A nanobody on a helical face of a Streptococcus suis protein kinase

The surface covered by this nanobody is a helical face of a protein kinase from Streptococcus suis, possibly one domain of the full protein. It is strongly charged, with acidic and basic side chains set among a few hydrophobic and aromatic ones.

Target sequence: MDQWMRDFEERQRHDELKQKMDAQTSAMNSQAIALQKQNNILQKEHERQIEKEFKDRIFQLRLHLAQVTDESQRFVIQQMLSEAEEDYENYQIKESKLRNVWQTQKDERYG

Starting nanobody sequence: QVQLQESGGGLVQPGGSLRLSCAASGTGFEYRSMGWYRQAPGKERELVASILSSGRTRYAESVEGRFTISRDNVKNTLYLQMNSLKPEDTAMYYCRDILATSWGQGTQVTVSS

Predicted complex (target, then binder):
């Protein structure tokens, strides 16, 4: 094979391989972007469900308090409400810290 | 439906004090966990202080020792006593039930020399 012909063919194979690799890389990037969008949607739906569960529990406990007349039952429901509200506040603080990941502050503690 | 009205903001020099009020209408105020939040321009709203239905209080680290949250269940009013104010405390302040989905107009606090 002529030296010029061999060099020409080698360059053509190199260019063809690079073009295939670039196309594959572009396809992989497009798939990664699509997967990230789907993951973001599912994460937002999950967060919305979690927040709804906290709010529904608190709302139901407040409804029970409005209906209860027995003081022993009222005390128990008040304790359950306080715990549920604390849990929701802790969840909200955690989510706020995740949005501000470069801030280093701890959860606020109360006595 | 519970309605909330913030008041008591204003312009104050560094080191000064203000007391914010949040008047609530409706029933069941004593069983509500309430909070004060603030938002400086270009920043997200942040929890400043909360008081649970049990009476337990919490404070953001940046205000602990300077701010005091309290409530008056007879007047259906939430308070925030702000002492030793700093320019960093400049923000719109809001009160809210922990379950609320909306915000009121708030009350502006500006700390400037």
């Amino acid at each position: 094979m002529d030296q010029w012909m061999r060099d020409f063919e080698e360059r053509q194979r190199h260019d063809e391989l690079k073009q295939k690799m670039d196309a594959q890389t572009s396809a992989m990037n497009s798939q990664a972007i699509a997967l990230q969008k789907q993951n973001n949607i599912l994460q937002k739906e999950h967060e919305r469900q979690i927040e709804k569960e906290f709010k529904d529990r608190i709302f139901q406990l407040r409804l029970h308090l409005a209906q209860v007349t027995d003081e022993s039952q009222r005390f128990v429901i008040q304790q359950m409400l306080s715990e549920a509200e604390e849990d929701y506040e802790n969840y909200q603080i955690k989510e706020s810290k995740l949005r501000n990941v470069w801030q280093t502050q701890k959860d606020e503690r109360y006595g | 439906q519970v309605q909330l009205q913030e008041s008591g903001g204003g312009l104050v020099q560094p080191g000064g004090s203000l007391r914010l009020s949040c008047a609530a209408s409706g029933t069941g105020f004593e069983y509500r966990s309430m909070g004060w939040y603030r938002q400086a321009p270009g920043k997200e709203r942040e929890l400043v202080a909360s008081i649970l239905s049990s009476g337990r209080t919490r404070y953001a680290e940046s205000v602990e020792g300077r701010f005091t949250i309290s409530r008056d269940n007879v007047k259906n009013t939430l308070y925030l006593q702000m002492n030793s104010l700093k320019p960093e405390d400049t923000a719109m302040y809001y009160c809210r039930d922990i379950l609320a989905t909306s915000w009121g107009q708030g009350t502006q606090v500006t700390v400037s020399s």

Residues are numbered sequentially along each chain as shown, not by an antibody scheme. On the target, the acidic group includes E85, E86 and E89, the basic group K55, R62, R74 and R99, and the less polar patches I58, F59, L65, L81 and Y88. Both the structures and the verdicts on binding described here were computed, not measured. Each replacement was tried on the current lead, the best design up to that point. The starting design had no reliably placed interface, so its contacts could not be named.

Round one made a single replacement in the binder's third CDR loop, D97->Q. It was predicted to impair binding, and the lead was unchanged. Neither version was placed reliably, so no contact explains the result. The replacement removed a negative charge, which may matter beside a target surface with several basic residues.

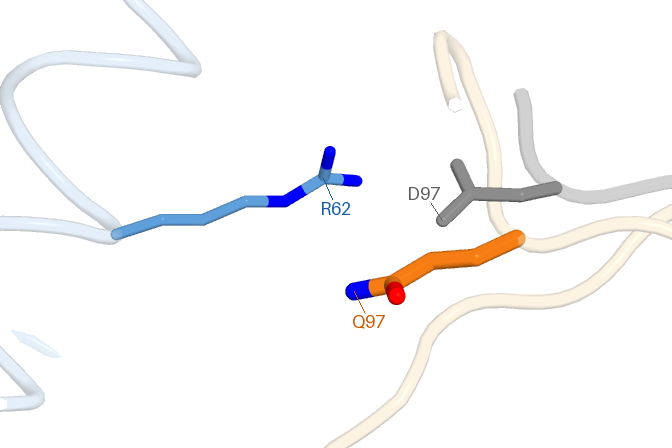
Close-up of D97->Q near target residue R62, with the old side chain in gray, the new one in orange and the target's residues in blue. Dashes in these pictures mark polar contacts in a single prediction; some don't hold up in repeat predictions, and the text doesn't count them.

Round two paired R58->N with Y59->W, both in the second CDR loop. Together they were expected to hurt binding, so the lead stayed. Again there were no dependable contacts before or after. Loss of the positive charge at 58 could be costly near so many target glutamates, but Y59->W changed at the same time.

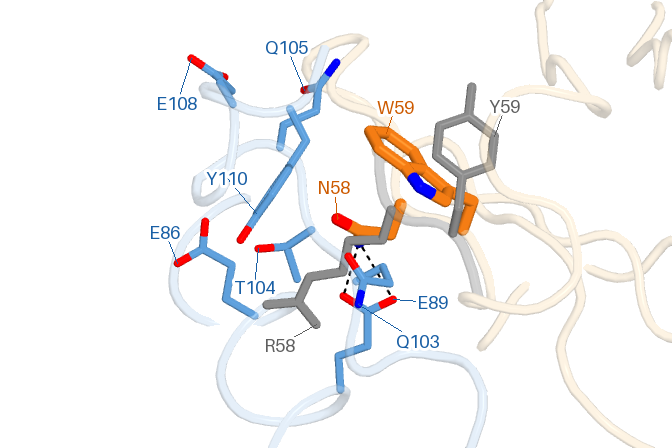
Close-up of R58->N and Y59->W with target residues including E86, E89 and Y110.

Round three combined T57->L with R58->N, again in the second loop. This pair too was predicted to impair binding and was set aside. The contacts were unresolved on both sides of the comparison. The shared loss of the arginine is a possible cause, though neither round tested it alone.

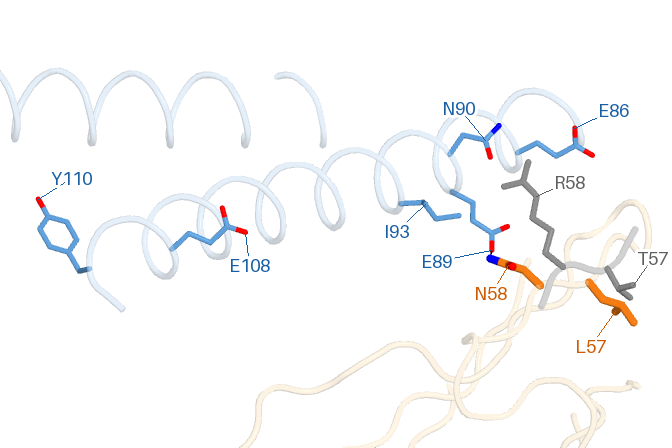
Close-up of T57->L and R58->N with target residues including E86, E89, N90 and I93.

Round four replaced one serine in the second loop, S54->L. The change was predicted to improve binding, and L54 entered the current lead. The serine's earlier surroundings were unknown, but the leucine was modelled packing against the target's Q78 and S82. Its larger side chain probably offered more surface for contact.

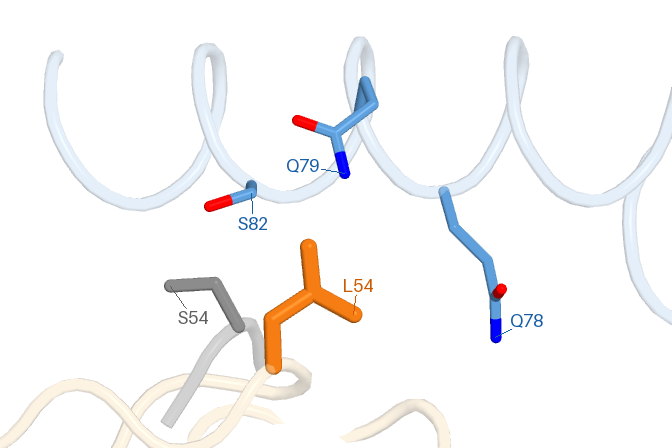
Close-up of S54->L with target residues Q78, Q79 and S82.

Round five joined S53->T in the second loop to T101->D in the third. The pair was expected to hurt binding, and the lead kept S53 and T101. S53 had hydrogen-bonded to the target's E85 through both its backbone and its side chain, while T101 had only grazed K55. The new interface could not be placed with confidence. Threonine keeps the hydroxyl and aspartate might have attracted K55, so the contacts leave this result unexplained.

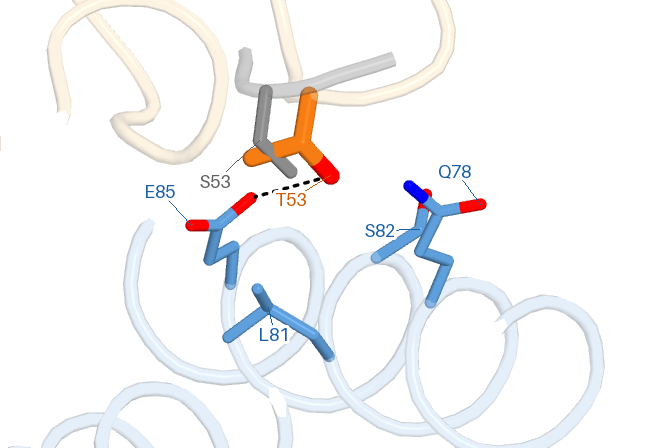
Close-up of S53->T with target residues Q78, L81, S82 and E85.

Round six put S33->E in the first CDR loop together with L54->F in the second. Binding was predicted to be far weaker, and neither replacement was kept. S33 had packed against the target's E85, and L54 against Q78 and S82; no reliable contacts remained for either. A glutamate at 33 would probably be repelled by E85, though the share due to F54 is unknown.

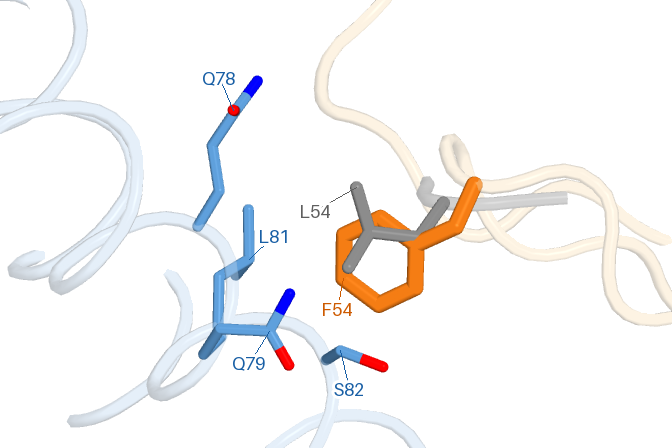
Close-up of L54->F, laid onto the earlier design's pose, with target residues Q78, Q79, L81 and S82.

Round seven made three replacements: R32->Y in the first loop, and S53->T and T57->L in the second. The set was predicted to improve binding, and all three joined the lead. R32 had lain against the target's R62, a pairing of like charges that its removal may have relieved; Y32 itself had no steady contact. T53 kept both hydrogen bonds to E85 and packed on Q78, L81 and S82, while position 57 touched nothing steadily before or after. The whole pose moved, costing Y31 its contacts with R62, L65 and R74 but bringing the framework residues E44 and L47 against R99 and E89. The credit therefore cannot be divided.

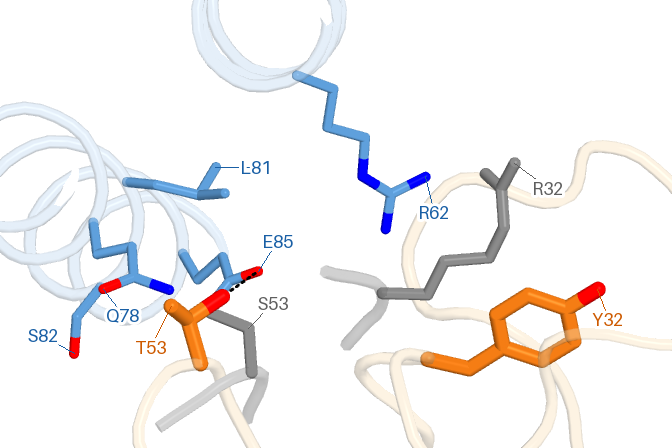
Close-up of R32->Y and S53->T with target residues R62, Q78, L81, S82 and E85.

Round eight paired S33->G in the first loop with L54->S in the second, the latter restoring the starting residue. It was predicted to improve binding, and both replacements were carried forward. The side-chain hydrogen bond from S33 to the target's E85 gave way to one from the backbone of G33. L54 had packed on F75, Q78 and Q79, whereas S54 hydrogen-bonded to S82 through both backbone and side chain. A small polar residue may suit S82 better in this shifted pose. Y31 also gained packing on L65 and A66, and Y32 on R62, although L52 and T53 lost some contacts.

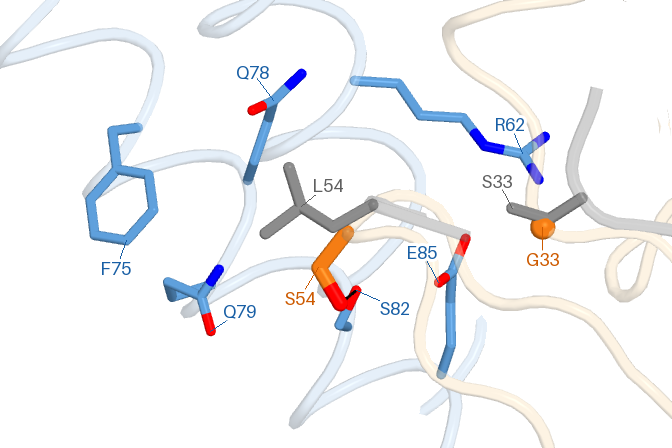
Close-up of S33->G and L54->S with target residues R62, F75, Q78, Q79, S82 and E85.

Round nine combined S54->F in the second loop with L99->T and T101->I in the third. The trio was predicted to impair binding severely, and the lead was retained. F54 packed on the target's F75 and Q79 but gave up both hydrogen bonds to S82, a loss that may have contributed. T99 still packed on K55, I58 and Y88, and it added hydrogen bonds to K55 and R62, so its own contacts do not account for the drop. I101, like T101, only skimmed K55. The pose also shifted, so no single replacement can be blamed.

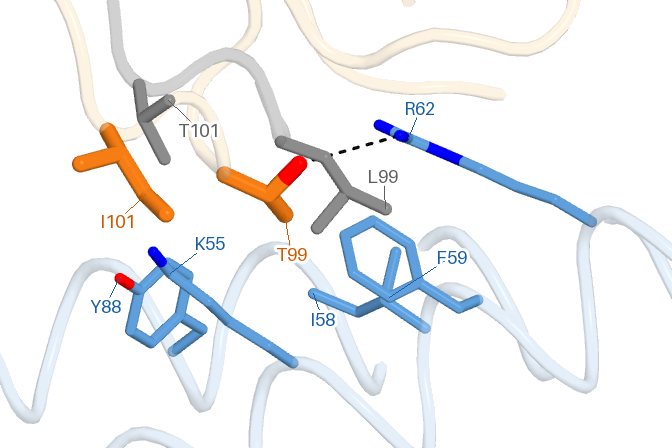
Close-up of L99->T and T101->I with target residues K55, I58, F59, R62 and Y88.

Round ten changed two residues in the first loop, F29->A and Y31->I. The pair was predicted to improve binding, and both replacements were adopted. F29 had no steady contact and neither did A29, while Y31 lost its packing on the target's L65 and A66. The benefit may instead have come from neighbours in a shifted pose: E30 formed a salt bridge with R74, Y32 reached L81, and T53 packed on Q78. In exchange, I98 lost its contact with E89 and L99 its contact with Y88.

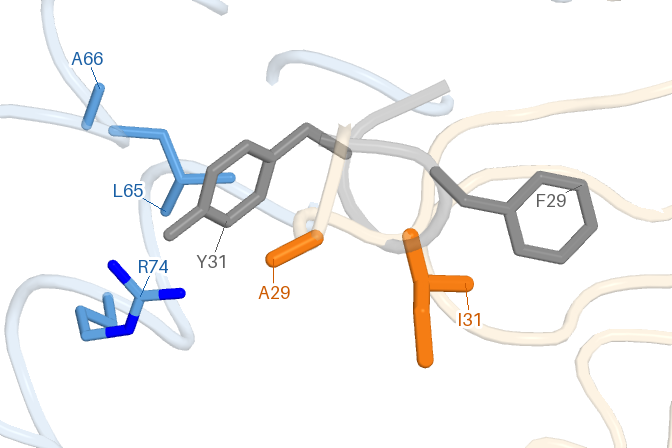
Close-up of F29->A and Y31->I with target residues L65, A66 and R74.

Round eleven replaced S50 in the second loop and I98 in the third, as S50->I and I98->V. Binding was predicted to be far weaker, and the lead stood. S50 had hydrogen-bonded to the target's E89, and I98 had packed on E85 and Y88; neither new residue could be placed reliably. Isoleucine's side chain cannot make that hydrogen bond, a likely part of the cost, but the milder change at 98 was not tested separately.

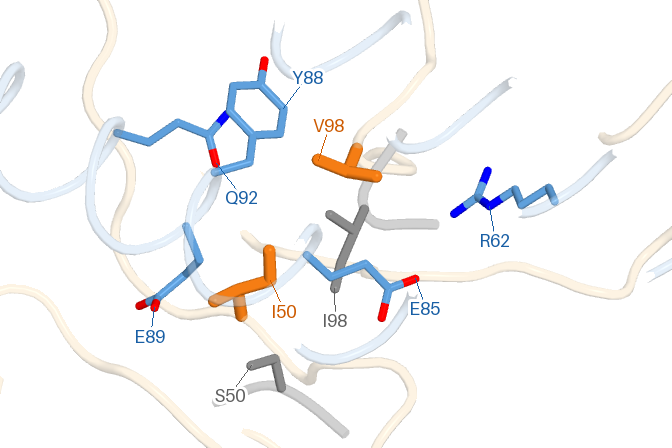
Close-up of S50->I and I98->V with target residues including R62, E85, Y88 and E89.

Round twelve introduced two acids in the first loop, Y32->E and G33->D. They were expected to hurt binding badly and were not kept. Y32 had packed on the target's R62 and L81, and the backbone of G33 had hydrogen-bonded to E85. No dependable contacts survived. An acid at 33 would probably be repelled by E85, although the loss of the aromatic ring at 32 may also have mattered.

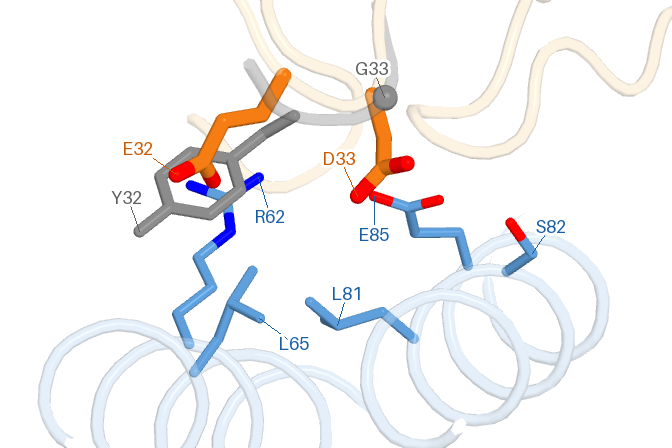
Close-up of Y32->E and G33->D, laid onto the earlier design's pose, with target residues R62, L65, L81, S82 and E85.

Round thirteen placed two asparagines in the second loop, T53->N and S54->N. The pair was predicted to impair binding, so T53 and S54 remained. N53 kept its packing on the target's L81 and its backbone hydrogen bond to E85, but lost the side-chain bond to E85, the backbone bond to S82 and the packing on Q78. N54 kept its bonds to S82 and added one to Q79. The losses at 53 may have outweighed the gain at 54.

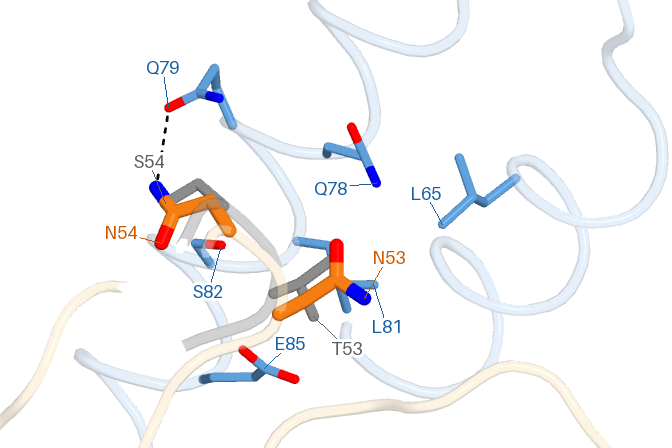
Close-up of T53->N and S54->N with target residues including Q78, Q79, S82 and E85.

Round fourteen made two second-loop serines nonpolar, S50->A and S54->V. Binding was predicted to suffer severely, and the lead did not change. S50 had hydrogen-bonded to the target's E89 and S54 to S82, but the new residues had no reliable placement. Neither new side chain can form a hydrogen bond, which probably contributed.

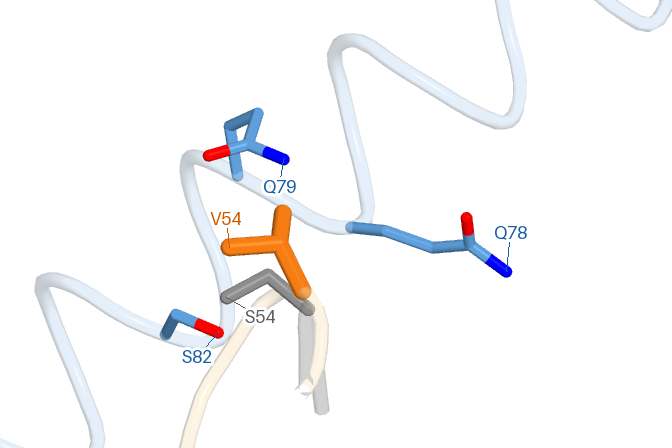
Close-up of S54->V, laid onto the earlier design's pose, with target residues Q78, Q79 and S82.

Round fifteen combined Y32->G in the first loop with L52->I and S54->Y in the second. This was predicted to impair binding severely, and none of the three was kept. G32 scarcely met the target's R62 and E85, where Y32 had packed on R62 and L81. I52 still packed on S82, exchanging E86 for E85, and Y54 gave up S82 to contact Q78. The pose shifted, and the salt bridge from E30 to R74 disappeared. Glycine's lack of a side chain may explain part of the loss, but three changes were made together.

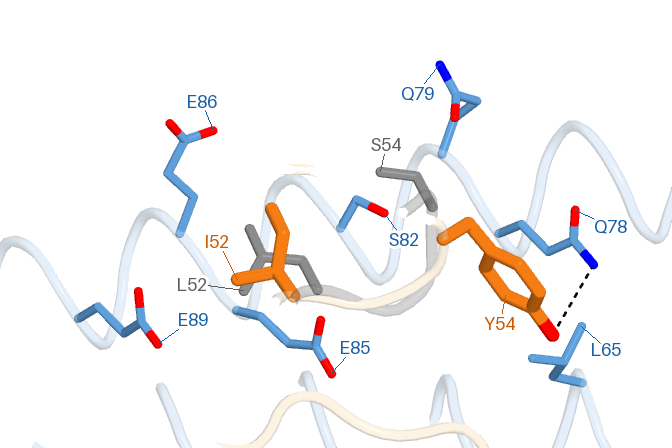
Close-up of L52->I and S54->Y with target residues including Q78, S82, E85 and E86.

Round sixteen joined S50->F in the second loop to D97->Y and L99->T in the third. Binding was predicted to be far weaker, and the lead was kept. S50 had hydrogen-bonded to the target's E89, D97 had formed a salt bridge with R62, and L99 had packed on K55, I58, F59 and R62. None of these contacts could be confirmed afterwards. Losing the negative charge opposite R62 is one plausible cause among three.

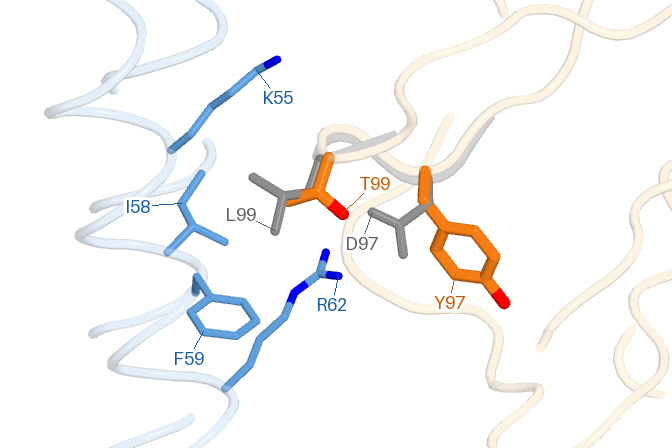
Close-up of D97->Y and L99->T, laid onto the earlier design's pose, with target residues K55, I58, F59 and R62.

Round seventeen made two first-loop replacements, E30->N and Y32->F. Predicted binding was essentially unchanged, and the lead was not replaced. N30 lost the salt bridge to the target's R74, while F32 kept the packing on R62 and L81, and I98 gained contact with E89. The aromatic ring at 32 probably matters more than its hydroxyl, although one replacement could have masked the effect of the other.

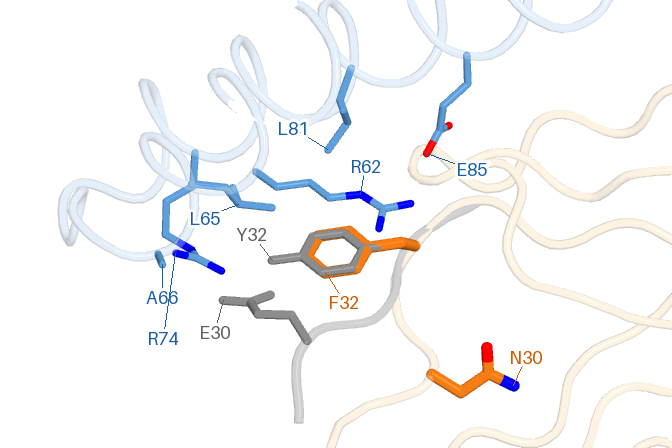
Close-up of E30->N and Y32->F with target residues including R62, R74, L81 and E85.

The best design overall was therefore the one from round ten, carrying F29->A, Y31->I, R32->Y, S33->G, S53->T and T57->L relative to the start. It was predicted to bind far better than the starting design, with moderate confidence in its modelled interface.

Final nanobody sequence: QVQLQESGGGLVQPGGSLRLSCAASGTGAEIYGMGWYRQAPGKERELVASILTSGRLRYAESVEGRFTISRDNVKNTLYLQMNSLKPEDTAMYYCRDILATSWGQGTQVTVSS

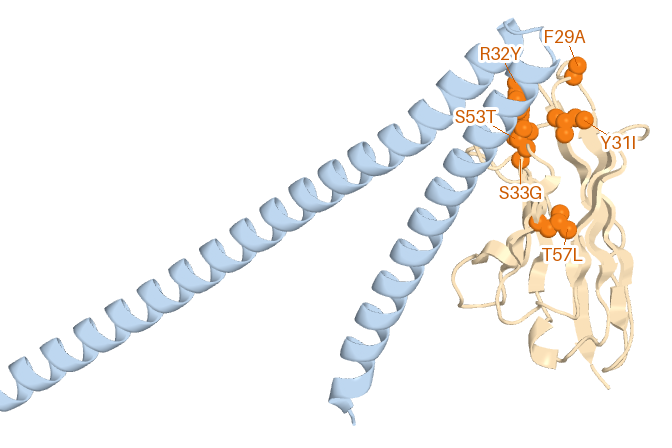
The whole final complex, with the target in pale blue, the binder in pale orange and the side chains that differ from the start as orange spheres.

For this target, the predictions favor a binder that meets the glutamates with hydrogen bonds and positive charge. Binder position 50 seems to need a small polar residue such as serine, facing E89; every nonpolar replacement there accompanied a severe predicted loss, though never alone. Threonine suits position 53, where it bonds to E85 and packs on Q78 and L81. Serine at 54 suits S82 in the final pose, although leucine helped in an earlier one. Arginine is favored at 58, and R56 and R58 both form modelled salt bridges with target glutamates.

Toward the basic residues, D97 pairs with R62 and E44 with R99, while the bridge from E30 to R74 appears dispensable. Position 32 favors an aromatic ring against R62 and L81, and position 33 a small residue close to E85. L52, I98 and L99 supply packing, but no replacement at these positions was tested alone. The things to avoid are acids at 33, loss of the negative charge at 97, and bulky aromatics at 50 or 54. These remain cautious lessons, because most replacements were judged in company.